The chemical problem at this site is how to cover a patch of oily side chains that has charged ones along its rim. The target is a putative toxin component of a toxin-antitoxin system, a PIN family protein from Candidatus Gottesmanbacteria, and the sequence may be just one domain of it.

Target sequence: MKVVFDANIYLSFLLTRGETITTIFRSWLDGVFDVYASPEIISEVRAASNYPKLQKRITQKDKEVISALFHYQVERVYPTKTVSFPKDPDDAIYLAAASACDADYLVTGDTKHLLPLKKFGRTKIVTPAEFKQIVSK

Starting binder, a 76-residue minibinder: QEFLASFSEEFLKKLVKLFKDSKVMKFMPKEEQEEVKSKFKKIVKKVKEGEEVDIHELLILLMKLRYYRRKLKKQQ

Here is the predicted structure of the unmutated complex.
Amino acid sequence: MKVVFDANIYLSFLLTRGETITTIFRSWLDGVFDVYASPEIISEVRAASNYPKLQKRITQKDKEVISALFHYQVERVYPTKTVSFPKDPDDAIYLAAASACDADYLVTGDTKHLLPLKKFGRTKIVTPAEFKQIVSK
Amino acid sequence: QEFLASFSEEFLKKLVKLFKDSKVMKFMPKEEQEEVKSKFKKIVKKVKEGEEVDIHELLILLMKLRYYRRKLKKQQ
């Protein structure tokens, strides 16, 4: 099972205490699914982790966990084709990565742009709650 | 709170199992072997003394050892 996360899913592992995100993270570390990220996705997560509004909540140790995730846990993908997504060009990076690795799922909370697509090629676009149900069975 | 404690205990057991796998330990670069041994000894000391284990350090070690286990399997 091949999966792409949006940047906020990575940040949720650090900031939330909810059952949904913790279940997804446990399943990931147990090898239930493989997560793919492009250099563009990794760059976006690192930029988001440095947003001033998050600095009180994200510690240096949290940033070390993120770096370790990308170094040791995340599979790299290198999209060779650009994806046109005029409504939200910043979200095109997730669609490009999903296409490049033939992802089964793209996990996002973006109700405005990504979730309304429902799918992109073979990739199903799902919420964290939906994905928790998928990986729990 | 109980969920996080259960989470730490589960991952500590997995870390111990991986650390005892001499094939994975020997596969790592020597510099990383010494770092892992040192950090593992610190975690064990905290457990023996009843101190709280740092979940960040535990997760990073677990991910590193699992990474090298996967690389070892791919070379076989």
């Amino acid at each position: 099972m091949k999966v792409v996360f949006d940047a906020n899913i990575y940040l949720s592992f650090l900031l939330t205490r909810g059952e949904t995100i913790t279940t997804i993270f446990r399943s990931w570390l147990d090898g239930v699914f493989d997560v793919y990220a492009s250099p563009e996705i990794i760059s976006e997560v690192r930029a988001a982790s440095n947003y001033p509004k998050l600095q009180k909540r994200i510690t240096q140790k949290d940033k070390e966990v993120i770096s370790a995730l990308f170094h040791y846990q995340v599979e790299r993908v290198y999209p060779t084709k650009t994806v046109s997504f005029p409504k939200d060009p910043d979200d095109a990076i997730y669609l490009a990565a999903a296409s490049a690795c033939d992802a089964d799922y793209l996990v996002t909370g973006d109700t405005k742009h990504l979730l309304p697509l429902k799918k992109f090629g073979r990739t199903k676009i799902v919420t964290p709650a939906e994905f928790k149900q998928i990986v729990s069975k | 709170q109980e969920f996080l404690a259960s989470f730490s205990e589960e991952f500590l057991k997995k870390l111990v199992k991986l650390f005892k796998d001499s094939k994975v330990m020997k596969f790592m670069p020597k510099e990383e072997q010494e770092e892992v041994k040192s950090k593992f000894k610190k975690i064990v000391k905290k457990v023996k003394e009843g101190e709280e284990v740092d979940i960040h350090e535990l997760l990073i070690l677990l991910m590193k050892l699992r990474y090298y286990r996967r690389k070892l399997k791919k070379q076989q």

The binder's helix 1 lies against target T22, F25 and L29, with salt bridges to R26 and D30. Its helix 4 runs across target K61, V65, A68, L69 and Y72. All structures here are predicted, and every binding outcome is computed from them rather than measured. Each mutant is made from the incumbent, the best design so far, and compared with it.

## Mutant 1: position 66

Provided the mutation R to L at position 66 is present, the binder's hold on the target is predicted to tighten. In helix 4, R66 rests on target L29 and donates a hydrogen bond to its backbone. Leucine gives up that bond but keeps the packing, and binder F3 and M63 pick up target I21 and Y72 respectively. My inference is that a nonpolar neighbour suits L29 better than a charge that is costly to strip of water. This mutant becomes the incumbent.

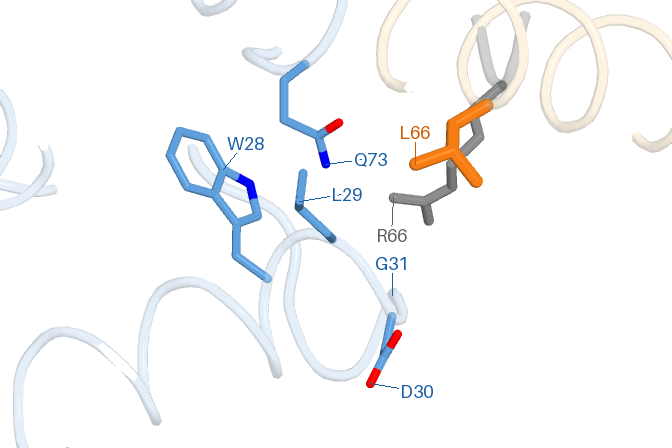
R to L at position 66 near target W28, L29 and D30, with the old side chain gray, the new one orange and the target's residues blue. Dashes in these pictures mark polar contacts in a single prediction; the discussion ignores those that don't recur across predictions.

## Mutant 2: position 60

The short version for I to F at position 60: predicted binding is far worse. I60, in helix 4, sits against target E64, V65 and A68. The phenyl ring keeps A68 and reaches Y72 but leaves E64 and V65, while binder M63 gains target Q73. The ring seems to be the wrong shape for the spot that isoleucine fills. I60 stays.

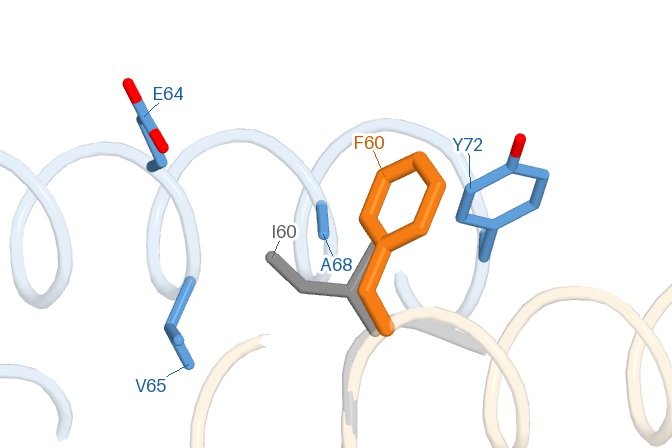
I to F at position 60, with target E64, V65, A68 and Y72.

## Mutant 3: position 4

L to F at position 4 probably makes little difference to predicted binding. This helix 1 leucine only grazes target F13, L14 and D62. Phenylalanine settles against target L14, and binder Q1 meets target R17, but the extra contact brings no clear advantage. The incumbent stands.

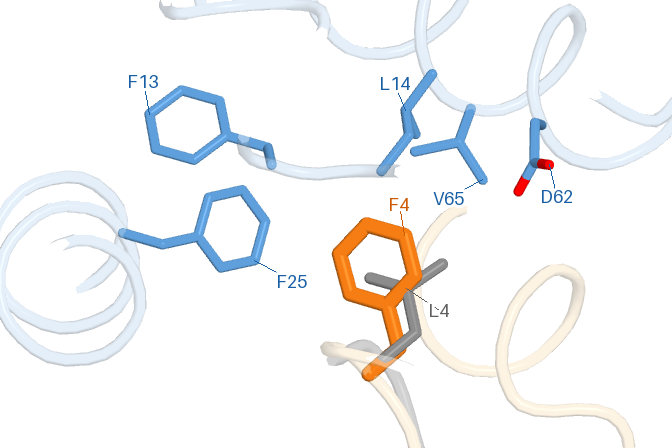
L to F at position 4, with target F13, L14 and D62.

## Mutant 4: position 3

Following F to A at position 3, computed affinity is about the same as the incumbent's. F3 looks like an anchor for helix 1, lying against target F13, I21, T22 and F25. Alanine gives these up and touches target T16 and R17 instead. The contacts do not explain why losing the ring costs so little. The mutation is not kept.

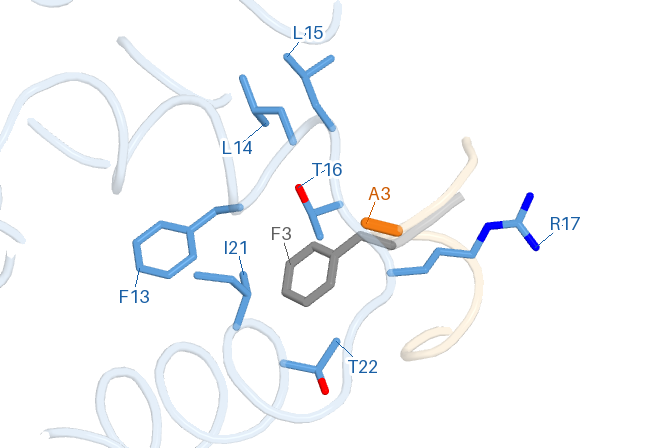
F to A at position 3, with target F13, T16, R17, I21 and T22.

## Mutant 5: position 3

The binder now takes F to I at position 3, and the predicted outcome is essentially no change. Isoleucine also lacks the ring's packing, merely brushing target R17, E19 and T22. Taken with the alanine, this suggests that a well-packed residue need not be one the interface depends on. The incumbent keeps F3.

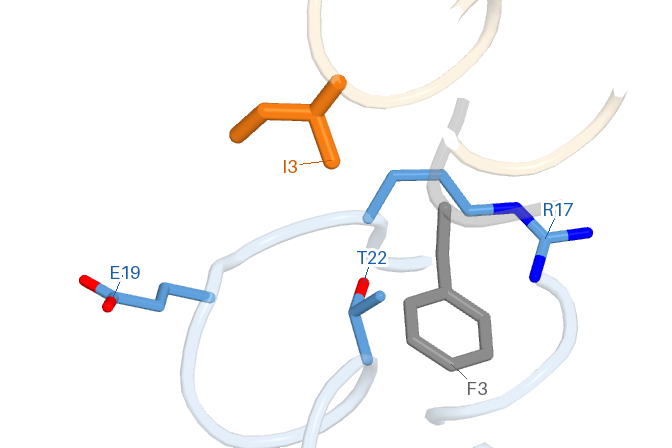
F to I at position 3, with the old binder laid onto the new pose, near target R17, E19 and T22.

## Mutant 6: position 67

Y to F at position 67, compared with the incumbent, produces roughly equivalent modelled binding. Either ring lies against target Y72 from helix 4. The tyrosine hydroxyl has no hydrogen bond to the target to lose, which probably explains the indifference. Y67 remains.

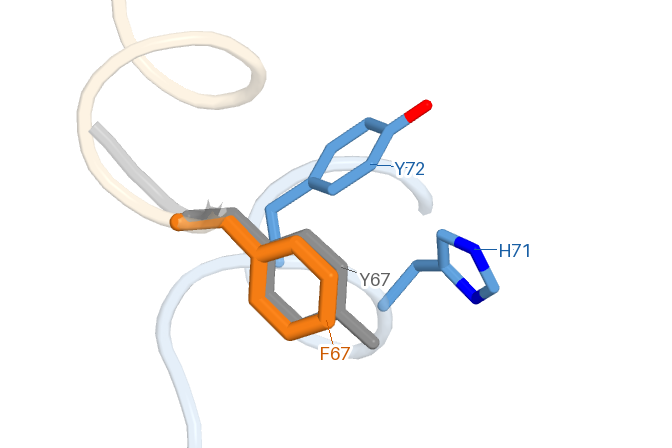
Y to F at position 67, beside target H71 and Y72.

## Mutant 7: positions 56 and 64

With both H to L at position 56 and K to A at position 64, the binder's hold is expected to loosen. Both lie in helix 4. Leucine keeps the histidine's packing on target K61 and V65 and adds R17, but cannot make its hydrogen bond to target D62. Alanine still touches target Y72, as the lysine does.

Other contacts shift too: binder E32 gains a hydrogen bond to target Y72, while binder F11 and D54 lose their packing on target F25 and K61 respectively. Leaving D62 without its partner is a plausible cost, but neither mutation is tested alone, so I cannot assign the blame. Both are dropped.

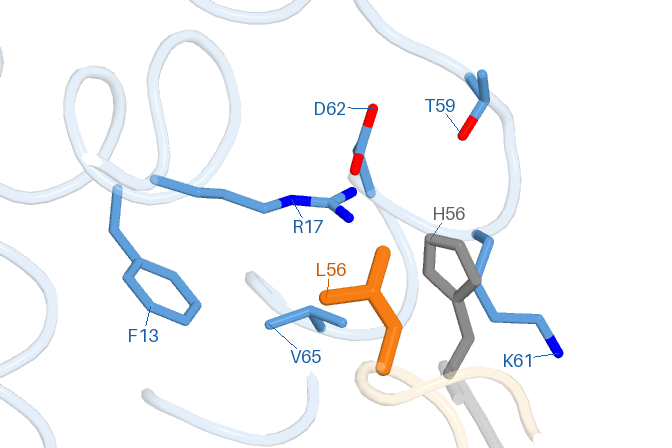
H to L at position 56, with target R17, K61, D62 and V65.

## Mutant 8: position 11

In brief, F to I at position 11 leaves predicted binding about level. From helix 1, F11 covers target F25 and L29, whereas isoleucine hardly reaches L29. Binder L4 gains target R17, and binder F3 loses target I21. The tolerance may arise because other binder residues also cover F25 and L29. The incumbent is unchanged.

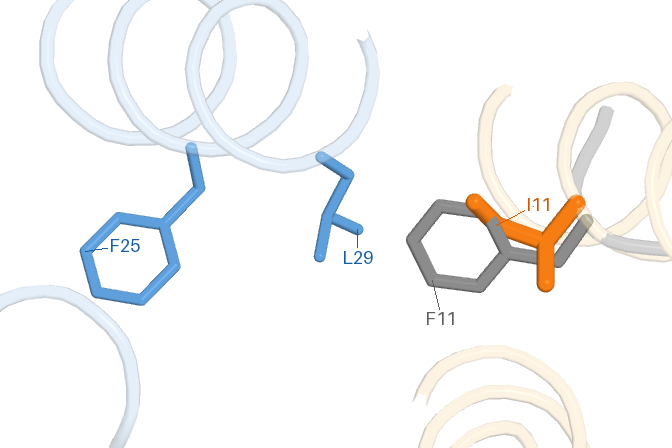
F to I at position 11, with target F25 and L29.

## Mutant 9: positions 2 and 74

E to M at position 2, together with K to N at position 74, probably has little effect on computed binding. E2, in the opening loop, skims target R17, and K74, late in helix 4, skims target E75. Neither replacement makes a lasting contact. The original charges complement their neighbours on paper, but such loose, exposed pairings are presumably worth little. Neither mutation is carried forward.

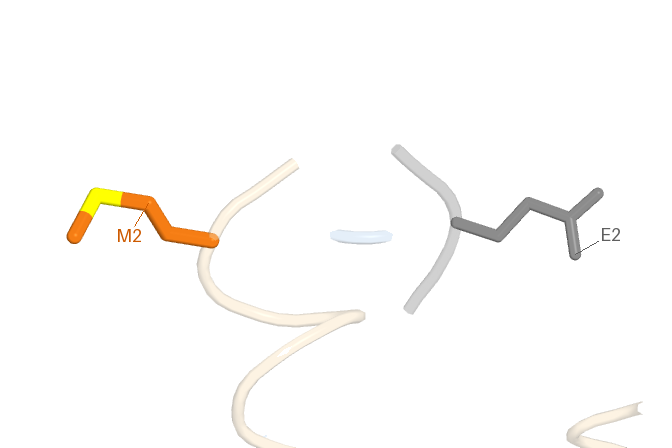
E to M at position 2, with the old binder laid onto the new pose and no target residue close enough to be drawn.

## Mutant 10: position 59

Predicted affinity falls below the incumbent's after L to F at position 59. L59, in helix 4, rests on target F25, and the larger ring extends to target L29, V65 and L69 as well. But binder M63 trades target A68 and L69 for L29 and Q73, and binder D54 loses its packing on target K61. A new hydrogen bond from binder R70 to target Q73 does not compensate. I read this as crowding, with the ring gaining contacts at its neighbours' expense. L59 stays.

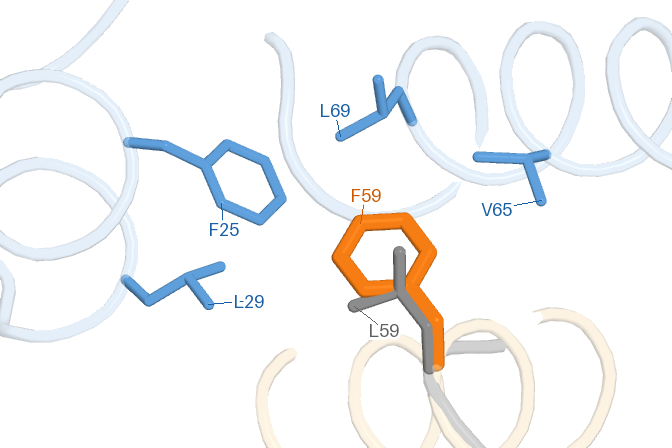
L to F at position 59, among target F25, L29, V65 and L69.

## Mutant 11: position 7

The mutation here is F to Y at position 7, and the modelled outcome is much the same binding. F7, in helix 1, lies across target T22, F25 and R26. Tyrosine keeps T22 and F25 and adds a hydrogen bond to the T22 backbone, but loses R26, while binder F3 slips off target I21 and T22. The polar gain and the packing losses may simply cancel. F7 is retained.

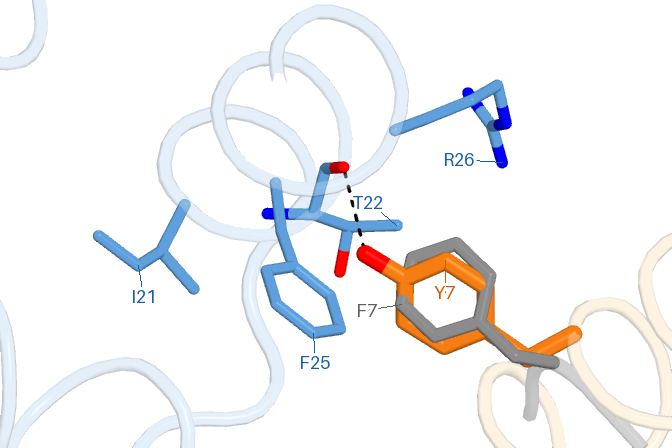
F to Y at position 7, with target I21, T22, F25 and R26.

## Mutant 12: position 67

Set against the incumbent, Y to M at position 67 gives comparable predicted binding. Methionine lies on target Y72 as the tyrosine does, while binder F3 gains target T16 and binder R70 bonds to target Q73. Since phenylalanine also serves, nonpolar contact seems to be enough here, with or without a ring. The incumbent stands.

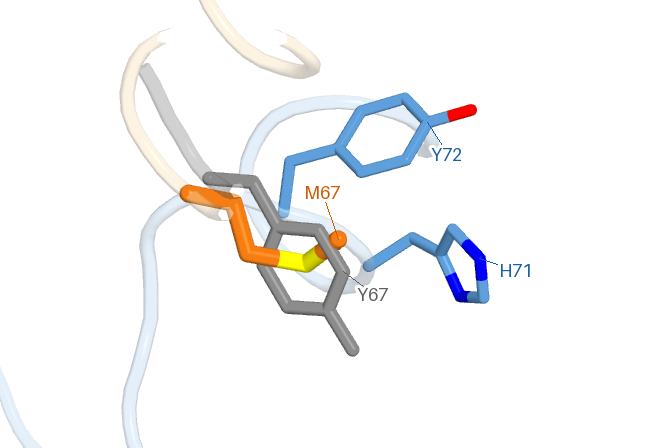
Y to M at position 67, beside target H71 and Y72.

## Mutant 13: position 54

Once D to W at position 54 is in place, the binder's grip is predicted to weaken. D54, in the loop before helix 4, packs against target K61 and forms a salt bridge with it. Tryptophan cannot pair with the charge and finds no stable contact of its own. Binder F3 also loses target I21 and T22, but that happens without penalty in mutant 11, so the missing salt bridge is the likelier cause. D54 stays.

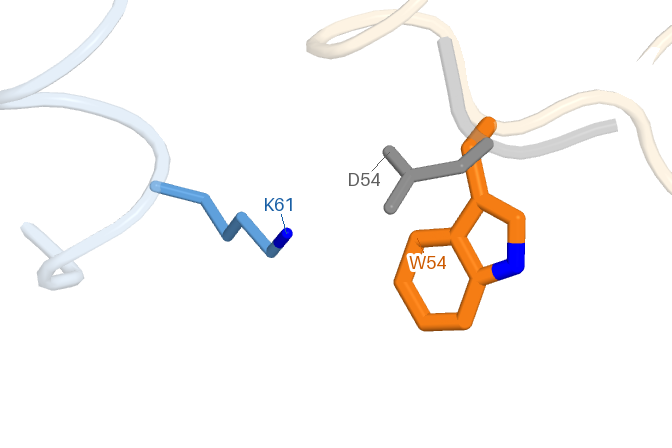
D to W at position 54, near target K61.

## Mutant 14: position 2

The summary for E to K at position 2: likely no change in modelled binding. Lysine skims target R17 just as glutamate does. Reversing the charge beside an arginine should hurt if the two were closely paired, so I take this loop position to be mostly in solvent. E2 remains.

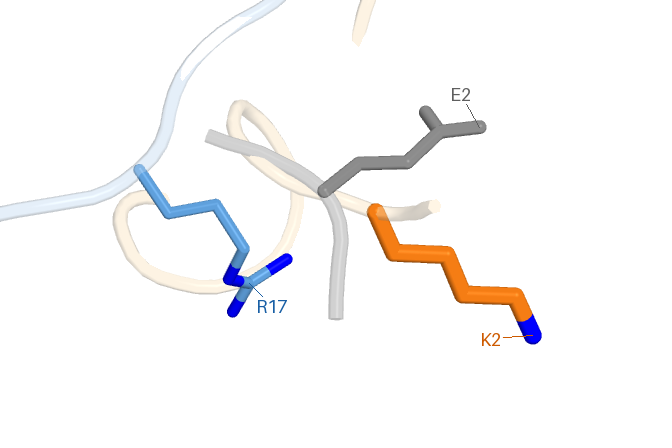
E to K at position 2, near target R17.

## Mutant 15: position 60

I to T at position 60 probably impairs binding, going by the prediction. Threonine is branched like isoleucine but smaller and polar, and it keeps only target A68, losing E64 and V65. Binder R70 gains a hydrogen bond to target Q73, which does not make up the deficit. Phenylalanine loses the same packing, so the position appears to need a nonpolar shape that reaches E64 and V65. I60 is kept.

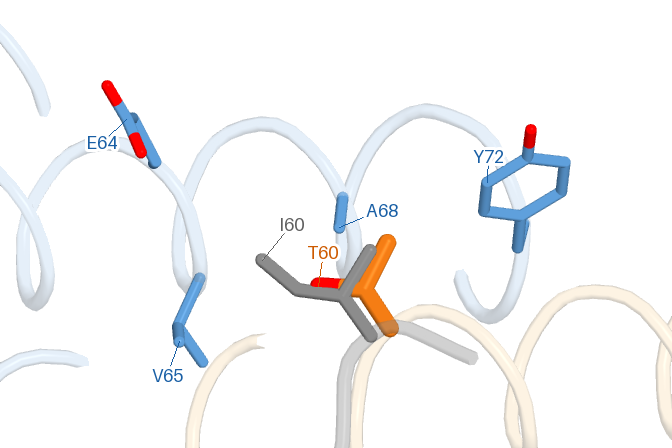
I to T at position 60, with target E64, V65, A68 and Y72.

## Mutant 16: positions 63 and 71

With M to L at position 63 and K to E at position 71, computed affinity increases over the incumbent's. Both are in helix 4. Leucine keeps the methionine's packing on target A68, L69 and Y72 and adds Q73. Position 71 has no persistent target contact before or after. The less flexible leucine may fit at lower entropic cost, but the charge reversal could act at a distance or on the helix itself, so the credit belongs to the pair. Both mutations are kept.

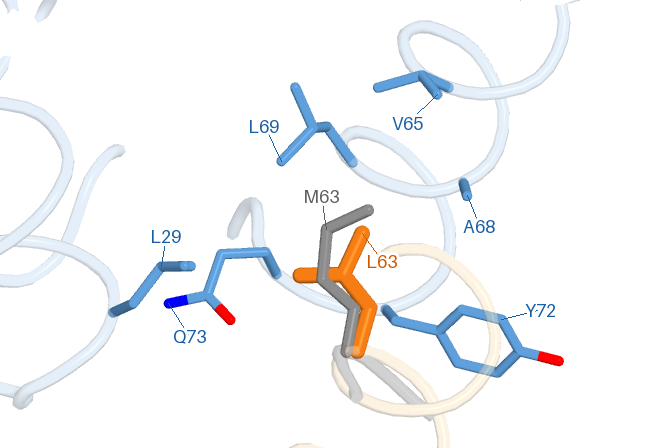
M to L at position 63, with target A68, L69, Y72 and Q73.

## What this target wants

The best design is mutant 16, carrying R to L at position 66, M to L at position 63 and K to E at position 71. It is predicted to bind far better than the start, with a confidently modelled interface.

Final binder: QEFLASFSEEFLKKLVKLFKDSKVMKFMPKEEQEEVKSKFKKIVKKVKEGEEVDIHELLILLLKLLYYRRELKKQQ

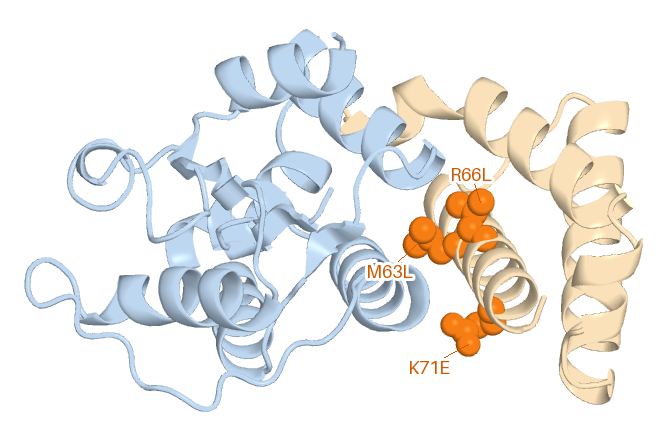
The whole final complex, with the target pale blue, the binder pale orange and the side chains that differ from the start as orange spheres.

The predictions favor medium-sized aliphatic side chains along the binder's helix 4: L59 on target F25 and V65, I60 on target E64, V65 and A68, and L66 on target L29. They also favor L63 against target A68, L69, Y72 and Q73, though it is tested only alongside E71. At the rim they favor keeping D54 paired with target K61 and, less certainly, H56 bonded to target D62 with K64 in place.

Helix 1 supplies packing from F3, F7 and F11, yet tolerates the single mutations tried there. Its salt bridges, from E10 to target R26 and from K14 to target D30, are untested, as is R70, which bonds to target Y72 and Q73. Position 67 accepts tyrosine, phenylalanine or methionine, and position 2 seems indifferent to charge.

The changes the predictions disfavor are phenylalanine at 59 or 60, a small polar residue at 60, and tryptophan in place of the acid at 54. On this surface, fit appears to count for more than added bulk.